# Mutating a nanobody against tryptophan decarboxylase 2-like

The surface this nanobody covered on tryptophan decarboxylase 2-like, from Branchiostoma floridae, comprised the last helix of the sequence shown, the tail following it, and a neighbouring helix and loop. All structures and outcomes here were computed, and none was confirmed by experiment.

Target sequence: MWLPLKMFGVGVFREALKEKLLLARYFHGKLKETGQFELPLEPELSVVLFRATAPPGVNINNFNQQLLDGLNSDGKIFMTPAVLSDQFYLRVCVLCFKAHIDHIDLCFSLIQDKRLYLWESLRSDA

Starting nanobody: QVQLVESGGGSAQPGGSLRLSCAVSGSISPDAAIGWFRQAPGKQRELVARILRNGALTNYADSVKGRFTISRDNGWNTVYLQSNSLKPEDSAVYYCNVRELHFRLRRRYDYWGQGTQVTVSS

The two are predicted to dock like this:
Amino acid sequence: MWLPLKMFGVGVFREALKEKLLLARYFHGKLKETGQFELPLEPELSVVLFRATAPPGVNINNFNQQLLDGLNSDGKIFMTPAVLSDQFYLRVCVLCFKAHIDHIDLCFSLIQDKRLYLWESLRSDA
Amino acid sequence: QVQLVESGGGSAQPGGSLRLSCAVSGSISPDAAIGWFRQAPGKQRELVARILRNGALTNYADSVKGRFTISRDNGWNTVYLQSNSLKPEDSAVYYCNVRELHFRLRRRYDYWGQGTQVTVSS
């Protein structure tokens, strides 16, 4: 009894980890394709680090702090900060997603929408 | 209806200072951006400084960084531009601006004051 349950459990666990890594790479790729984000690391596990580029004349760390705070305050997704070499990044952990690709696409859409809102509020044209 | 009234313009010597004020009345979004543009004769209106009402984000034109500082009172009834180390090329009409985004409608609205003249002797 133990061995079959352990074997089935291990196999399912391994495939679930592979799926989550593929979802993390998918999310990383979507952000990279926009040309609007800096991604300092390739995903090795279920974590994606990124930050949005900022409009000219706007401090990029402060822009990304506002982006993080706005997204968390909306309450539809939750992200955590990461600071690497005094640079402020947003951190998403794909393992916390209960849904599959649909939840990733929603997360991406919310990030894009909030980024666009902040960008348009601060762009320099009259 | 949003109303913007600039004051504090005038004449200055090179190296001098002026403090511009923009009185903001009416209902504006907590997410609005408030700031200053300027327009010299024969030139396009250009951003000088802007501050996002929700948060501490600021944006300065490269030509004024280190010399101009945007600020506001606690109630956002007045937004200030402290203009130090003035140069003749800073001479322009300075306009207060409020920018609101209606994200769902994908509409941007800009409200403008009447302008105040700043003149720096050559």
């Amino acid at each position: 009894m133990w061995l079959p349950l352990k074997m089935f459990g291990v196999g399912v666990f391994r495939e679930a980890l592979k799926e989550k890594l593929l979802l993390a790479r998918y999310f990383h790729g979507k952000l990279k394709e926009t040309g609007q984000f800096e991604l300092p690391l390739e995903p090795e596990l279920s974590v994606v680090l990124f930050r949005a580029t900022a409009p000219p004349g706007v401090n990029i760390n402060n822009f990304n702090q506002q982006l993080l705070d706005g997204l968390n305050s909306d309450g539809k997704i939750f992200m955590t900060p990461a600071v690497l070499s005094d640079q402020f990044y947003l951190r998403v952990c794909v393992l916390c997603f209960k849904a599959h690709i649909d939840h990733i696409d929603l997360c991406f859409s919310l990030i894009q929408d909030k980024r666009l809102y902040l960008w348009e509020s601060l762009r320099s044209d009259a | 209806q949003v109303q913007l009234v600039e004051s504090g313009g005038g004449s200055a010597q090179p190296g001098g200072s002026l403090r511009l004020s923009c009185a903001v009345s009416g209902s504006i979004s907590p997410d609005a951006a408030i700031g200053w543009f300027r327009q010299a004769p024969g030139k396009q209106r250009e951003l000088v400084a802007r501050i996002l009402r929700n948060g501490a984000l600021t944006n300065y034109a490269d030509s004024v960084k280190g010399r101009f500082t945007i600020s506001r009172d606690n109630g956002w009834n007045t937004v200030y531009l402290q203009s130090n180390s003035l140069k003749p090329e800073d001479s322009a009409v300075y306009y207060c601006n409020v920018r609101e985004l209606h994200f769902r409608l994908r509409r941007r609205y800009d409200y403008w004051g009447q302008g105040t003249q700043v003149t720096v002797s050559s």

Numbering runs sequentially along each chain, without an antibody numbering scheme. Each step mutated the nanobody and was compared with the running best, initially the starting design.

## Step 1: N59->D/R106->P

The pair N59->D/R106->P ranked worse. In CDR2, N59 had rested against target G57 and V58 and hydrogen-bonded to the backbone of L122, while R106 in CDR3 had no consistent contact. The variant could not be placed reliably. Aspartate lacks asparagine's hydrogen-bond donor and proline constrains a loop, so either could have been responsible.

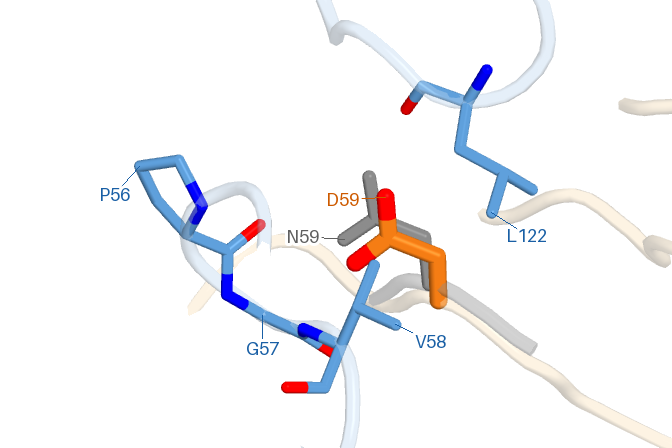
N59->D laid onto the earlier pose, with the old side chain gray, the new one orange and target P56, G57, V58 and L122 blue. Here and below, any dashes link polar atoms that lie close in one sampled model; a bond that most other predictions lack is treated as absent in the text.

## Step 2: A33->L

With A33->L in CDR1, the modelled interface deteriorated. Alanine had only grazed target S121, and with leucine the pose became uncertain. There may have been too little room beside the helix for a larger side chain.

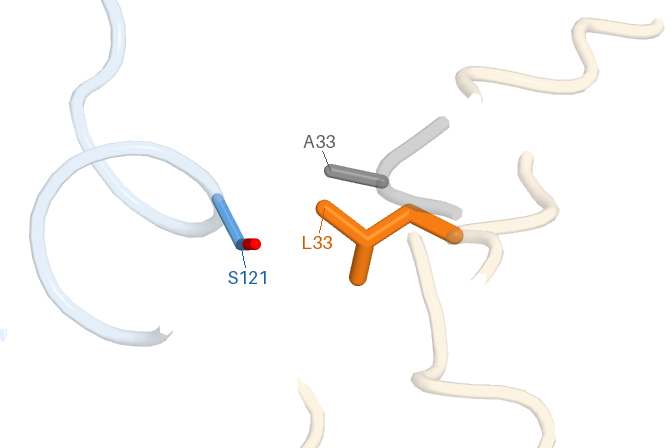
A33->L beside target S121.

## Step 3: D31->G

D31->G in CDR1 left the ranking essentially unchanged. Aspartate had leaned on target Y117 and hydrogen-bonded to it. Glycine gave up the packing but made a hydrogen bond through its backbone, suggesting that the side chain was dispensable. The starting design remained the running best.

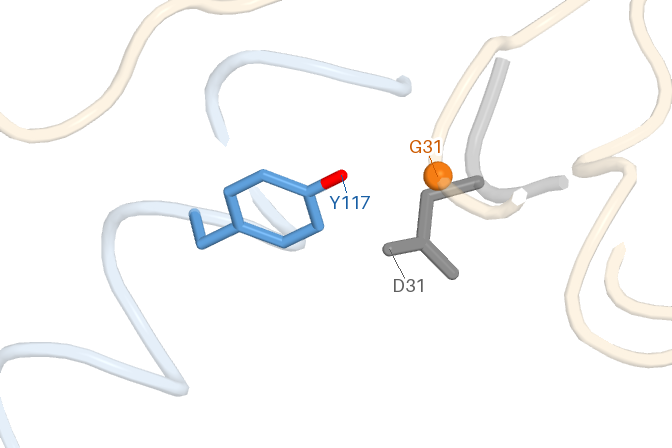
D31->G beside target Y117.

## Step 4: L57->I/R108->N

L57->I/R108->N came out behind in the prediction. L57 in CDR2 had nestled against target N62, F63, Q66 and L122. R108 in CDR3 had formed a salt bridge with target D125 and a hydrogen bond to the A126 backbone, although it lay near the similarly charged R123. No dependable pose emerged, and the effect of reshaping one side chain could not be separated from that of shortening and neutralizing the other.

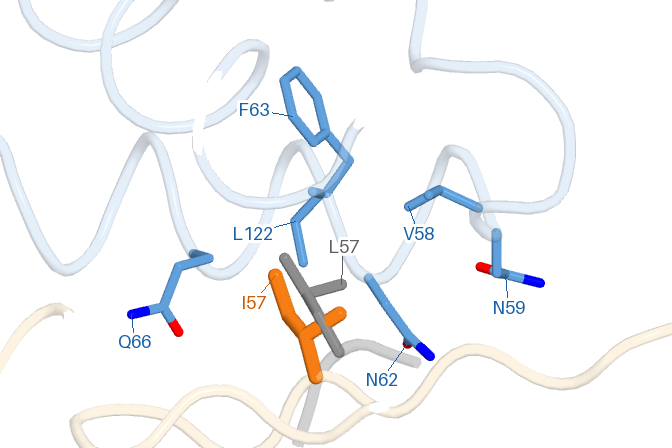
L57->I among target V58, N62, F63, Q66 and L122.

## Step 5: L57->D/F103->W

L57->D/F103->W was predicted to diminish binding. The first mutation put a charge where leucine had met target F63 and L122. The second enlarged a CDR3 ring that had lain against target D113 and Y117. Either a poorly solvated charge or excess bulk might explain why the model found no convincing placement.

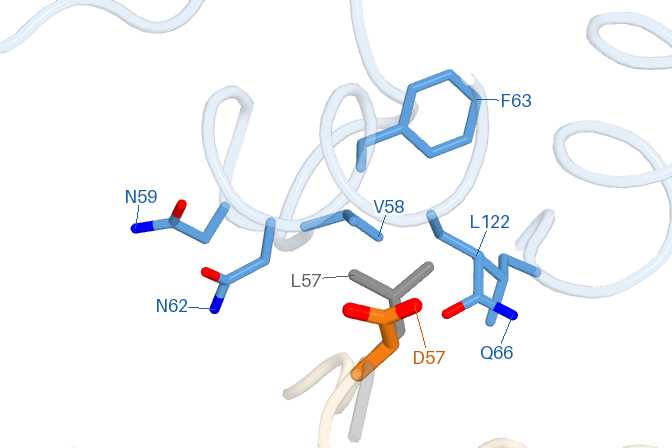
L57->D laid onto the earlier pose, near target N62, F63, Q66 and L122.

## Step 6: R50->V

R50->V in CDR2 brought a predicted gain and became the running best. Arginine had touched target L122 and hydrogen-bonded to the R123 backbone, whereas valine kept only the L122 contact. Nanobody N54 also lost its backbone hydrogen bond to target Q66. A compact nonpolar group may have suited the leucine in this design, but the contacts alone did not explain the gain.

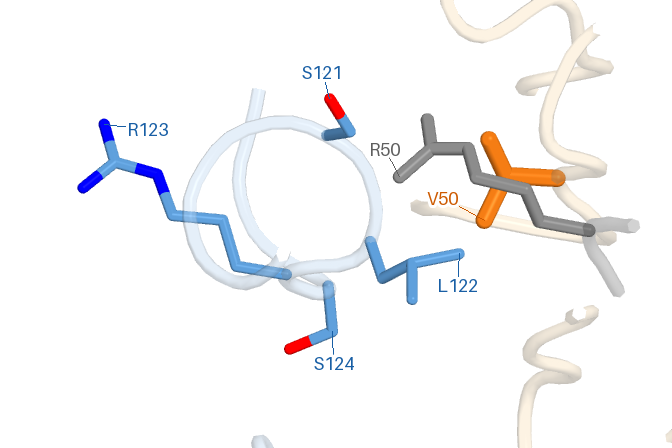
R50->V near target S121, L122, R123 and S124.

## Step 7: N59->I

N59->I in CDR2 ranked far worse. In the running best, the asparagine had hydrogen-bonded to the backbones of target P56 and L122 while resting on G57 and V58. Isoleucine's side chain can make no such bonds, and the variant had no trustworthy pose. The amide had probably helped secure the nanobody between the target's loop and helix end.

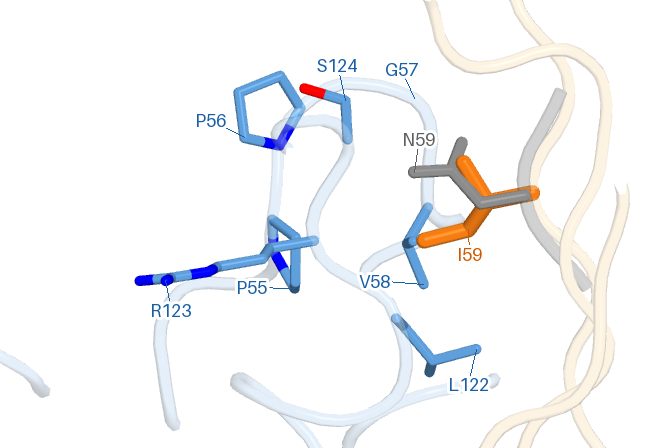
N59->I laid onto the earlier pose, near target P56, G57, V58 and L122.

## Step 8: S29->I

S29->I in CDR1 produced a predicted loss. Serine and isoleucine both merely brushed target Y117, so the added hydrophobic bulk bought no real packing. The contacts offered no clear cause for the decline.

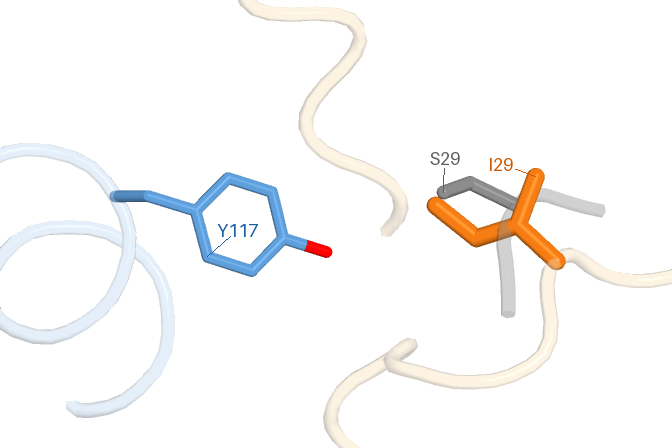
S29->I beside target Y117.

## Step 9: L101->V

The modelled interface improved with L101->V in CDR3, which was carried forward alongside V50. Valine sat against target Y117 and E120 just as leucine had, and nanobody N54 regained its backbone hydrogen bond to target Q66. The shorter side chain may have let the loop settle more comfortably on the helix.

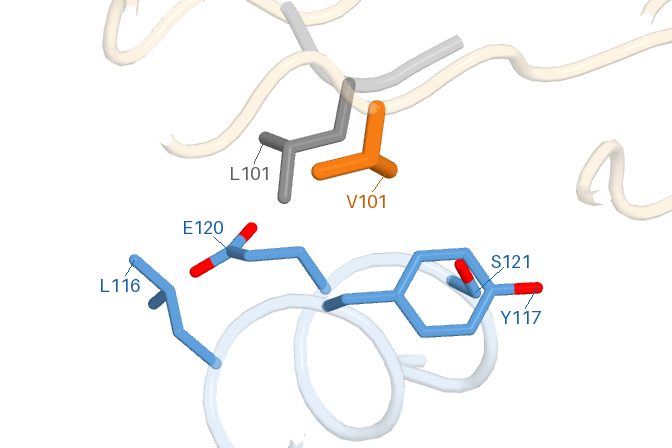
L101->V against target L116, Y117, E120 and S121.

## Step 10: F103->V

F103->V, also in CDR3, came out ahead in the prediction and joined the running best. Phenylalanine had by then been touching only target D113, while valine reached both D113 and Y117. A compact side chain seemed to fit this stretch of helix better, consistent with the earlier loss involving tryptophan. The bond between nanobody N54 and target Q66 vanished again, so it evidently did not track the ranking.

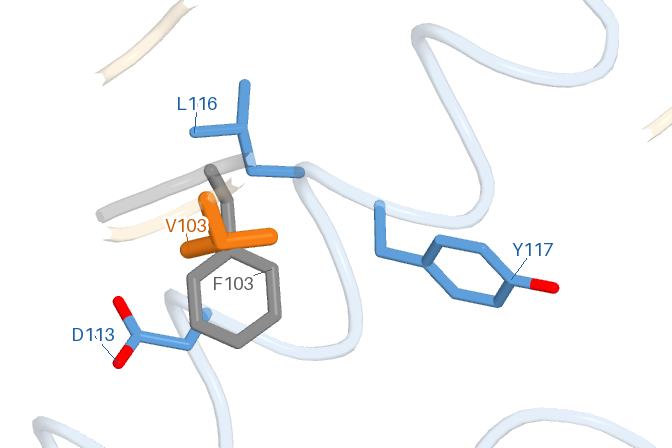
F103->V against target D113, L116 and Y117.

## Step 11: N59->H

N59->H in CDR2 ranked worse. Histidine preserved the packing against target G57 and V58 but lost both hydrogen bonds to the P56 and L122 backbones. Nanobody R45 picked up a contact with target A126, while V50, L57 and R108 lost theirs with target L122, F63 and E120, respectively. Polarity alone was apparently insufficient: all three replacements tried here, including the paired aspartate, were consistent with a need for asparagine's size and bonding geometry.

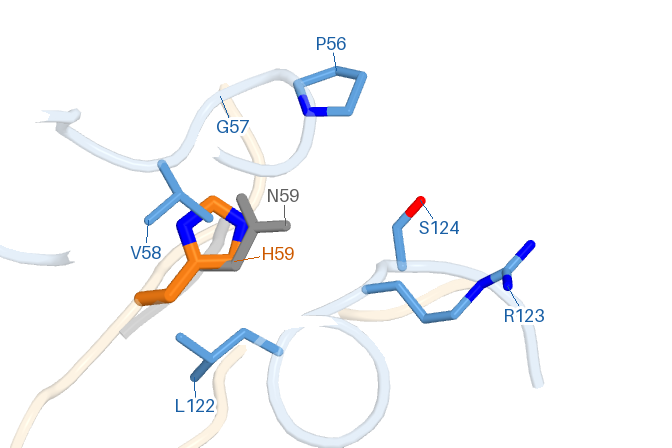
N59->H near target P56, G57, V58 and L122.

## Step 12: V50->R

The reversal V50->R in CDR2 came out about level, and valine stayed. Arginine kept the contact with target L122 and added hydrogen bonds to the S121 and R123 backbones, and the bond from nanobody N54 to target Q66 returned. However, nanobody R108 lost its packing on target E120 and its hydrogen bond to the D125 backbone. These changes may have cancelled out, and valine's earlier advantage seemed to depend on the surrounding sequence.

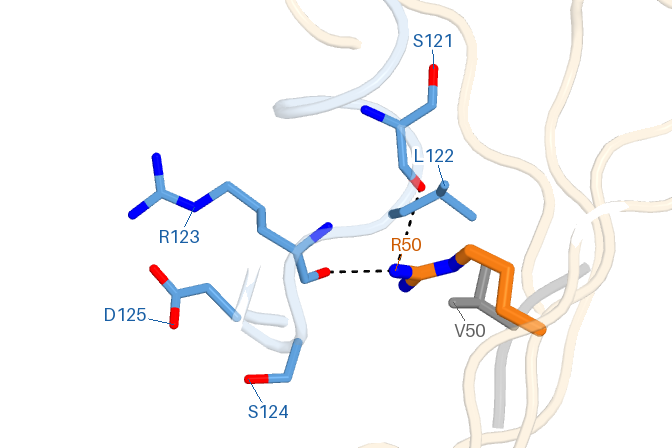
V50->R near target S121, L122, R123 and D125.

## Step 13: D31->S

D31->S in CDR1 made no appreciable difference to the prediction and was not kept. Both residues lay against target Y117 and bonded to it through their own backbone, which probably explains the tolerance of serine and glycine alike. Elsewhere, nanobody N54 regained its bond to target Q66, while L52 and R108 lost packing against target L122 and E120, respectively.

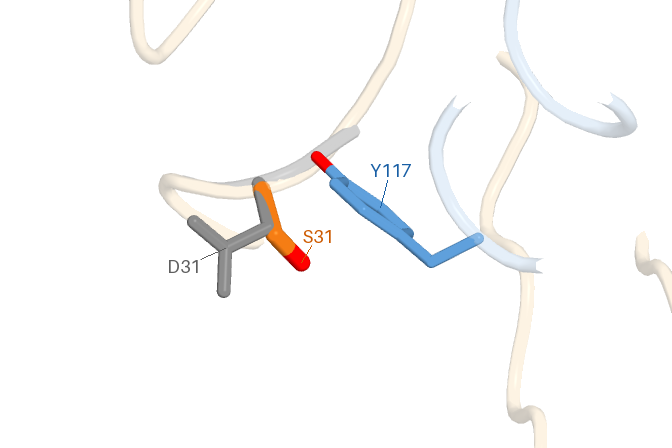
D31->S beside target Y117.

## Step 14: R106->G

The ranking held steady with R106->G in CDR3, so the running best stood. Arginine had scarcely reached target L116, and glycine made no lasting contact, although nanobody R108 lost its packing on target E120. The side chain at 106 appeared to contribute little.

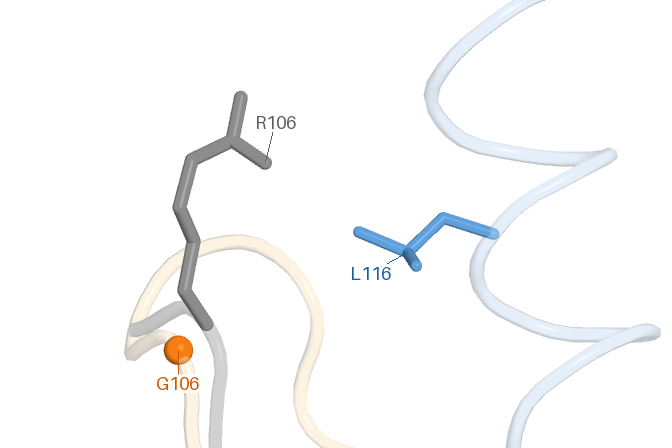
R106->G near target L116.

## Step 15: R99->A

R99->A in CDR3 was predicted to weaken binding. Arginine had lain against target S121 and hydrogen-bonded to the backbones of S121, R123 and D125, none of which alanine engaged. Nanobody F37 also lost contact with target D125, and R108 lost its packing and salt bridge with target E120. With its long reach and multiple donors, R99 had probably gathered the carbonyls at the helix end and held the tail in place.

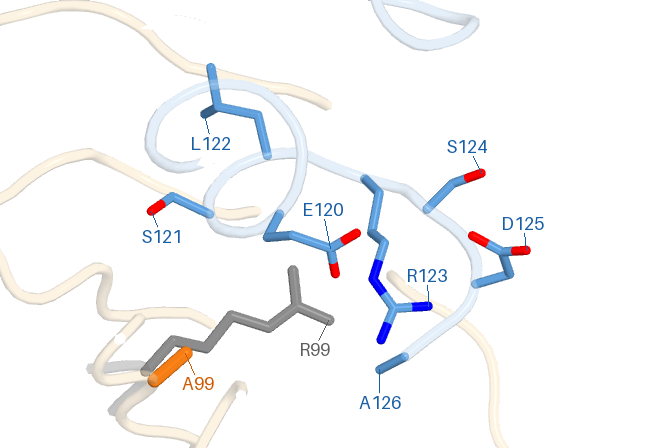
R99->A near target S121, R123 and D125.

## Step 16: G55->S/L57->Y

The CDR2 pair G55->S/L57->Y was predicted to boost binding and became the running best. Serine just grazed target Q66, where glycine had made no regular contact. Tyrosine retained leucine's contacts with target N62, Q66 and L122 but gave up V58 and F63. Its ring and hydroxyl may have suited this partly polar patch, though neither mutation was tested alone.

The wider interface shifted too. Nanobody N54 hydrogen-bonded to target Y117, framework L47 made a backbone-to-backbone bond with target S124, and R45 reached target A126. Meanwhile, nanobody F37 lost target D125, and N59 lost its bond to target P56 and its packing on G57.

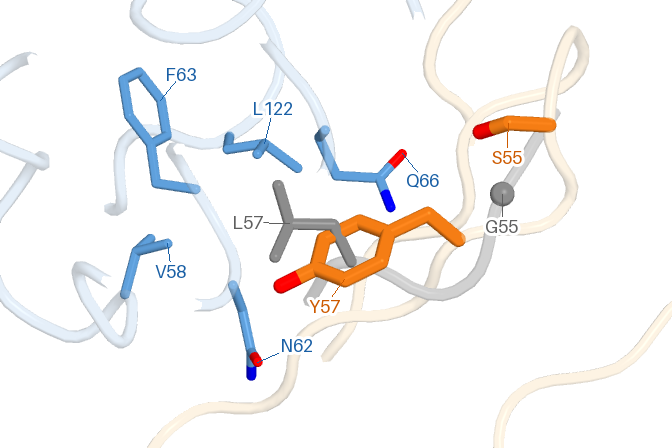
G55->S/L57->Y near target V58, N62, F63, Q66 and L122.

## The resulting design

The best design overall carried R50->V/G55->S/L57->Y/L101->V/F103->V. It ranked far better than the start, and its interface was predicted with confidence.

Final nanobody: QVQLVESGGGSAQPGGSLRLSCAVSGSISPDAAIGWFRQAPGKQRELVAVILRNSAYTNYADSVKGRFTISRDNGWNTVYLQSNSLKPEDSAVYYCNVREVHVRLRRRYDYWGQGTQVTVSS

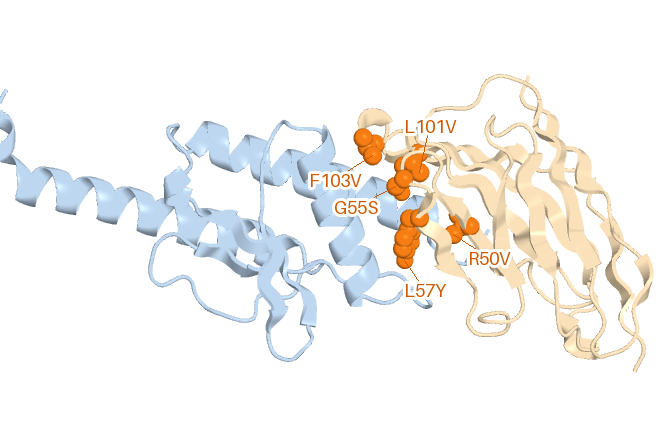
The final complex, with the target pale blue, the nanobody pale orange and side chains differing from the start as orange spheres.

## What this target wants from a binder

Along the target's last helix, the predictions favored compact hydrophobic side chains: V101 against target Y117 and E120, and V103 against target D113, L116 and Y117. They also favored precise hydrogen bonding to exposed backbone. Nanobody R99 ultimately engaged target E120, S121, R123 and D125 this way, while N59 bonded to target G57.

Nanobody Y57, introduced together with S55, covered target N62, Q66 and L122. R108 supplied a positive charge beside target E120, and framework F37, R45, L47 and W112 cradled the tail, although their individual contributions were not isolated. Position 31 accepted small residues, 106 accepted glycine, and valine's advantage at 50 depended on context.

The predictions argued against bulky hydrophobic residues at 29 and 33, against trimming R99 to alanine and, most strongly, against replacing the amide of N59 with a nonpolar side chain.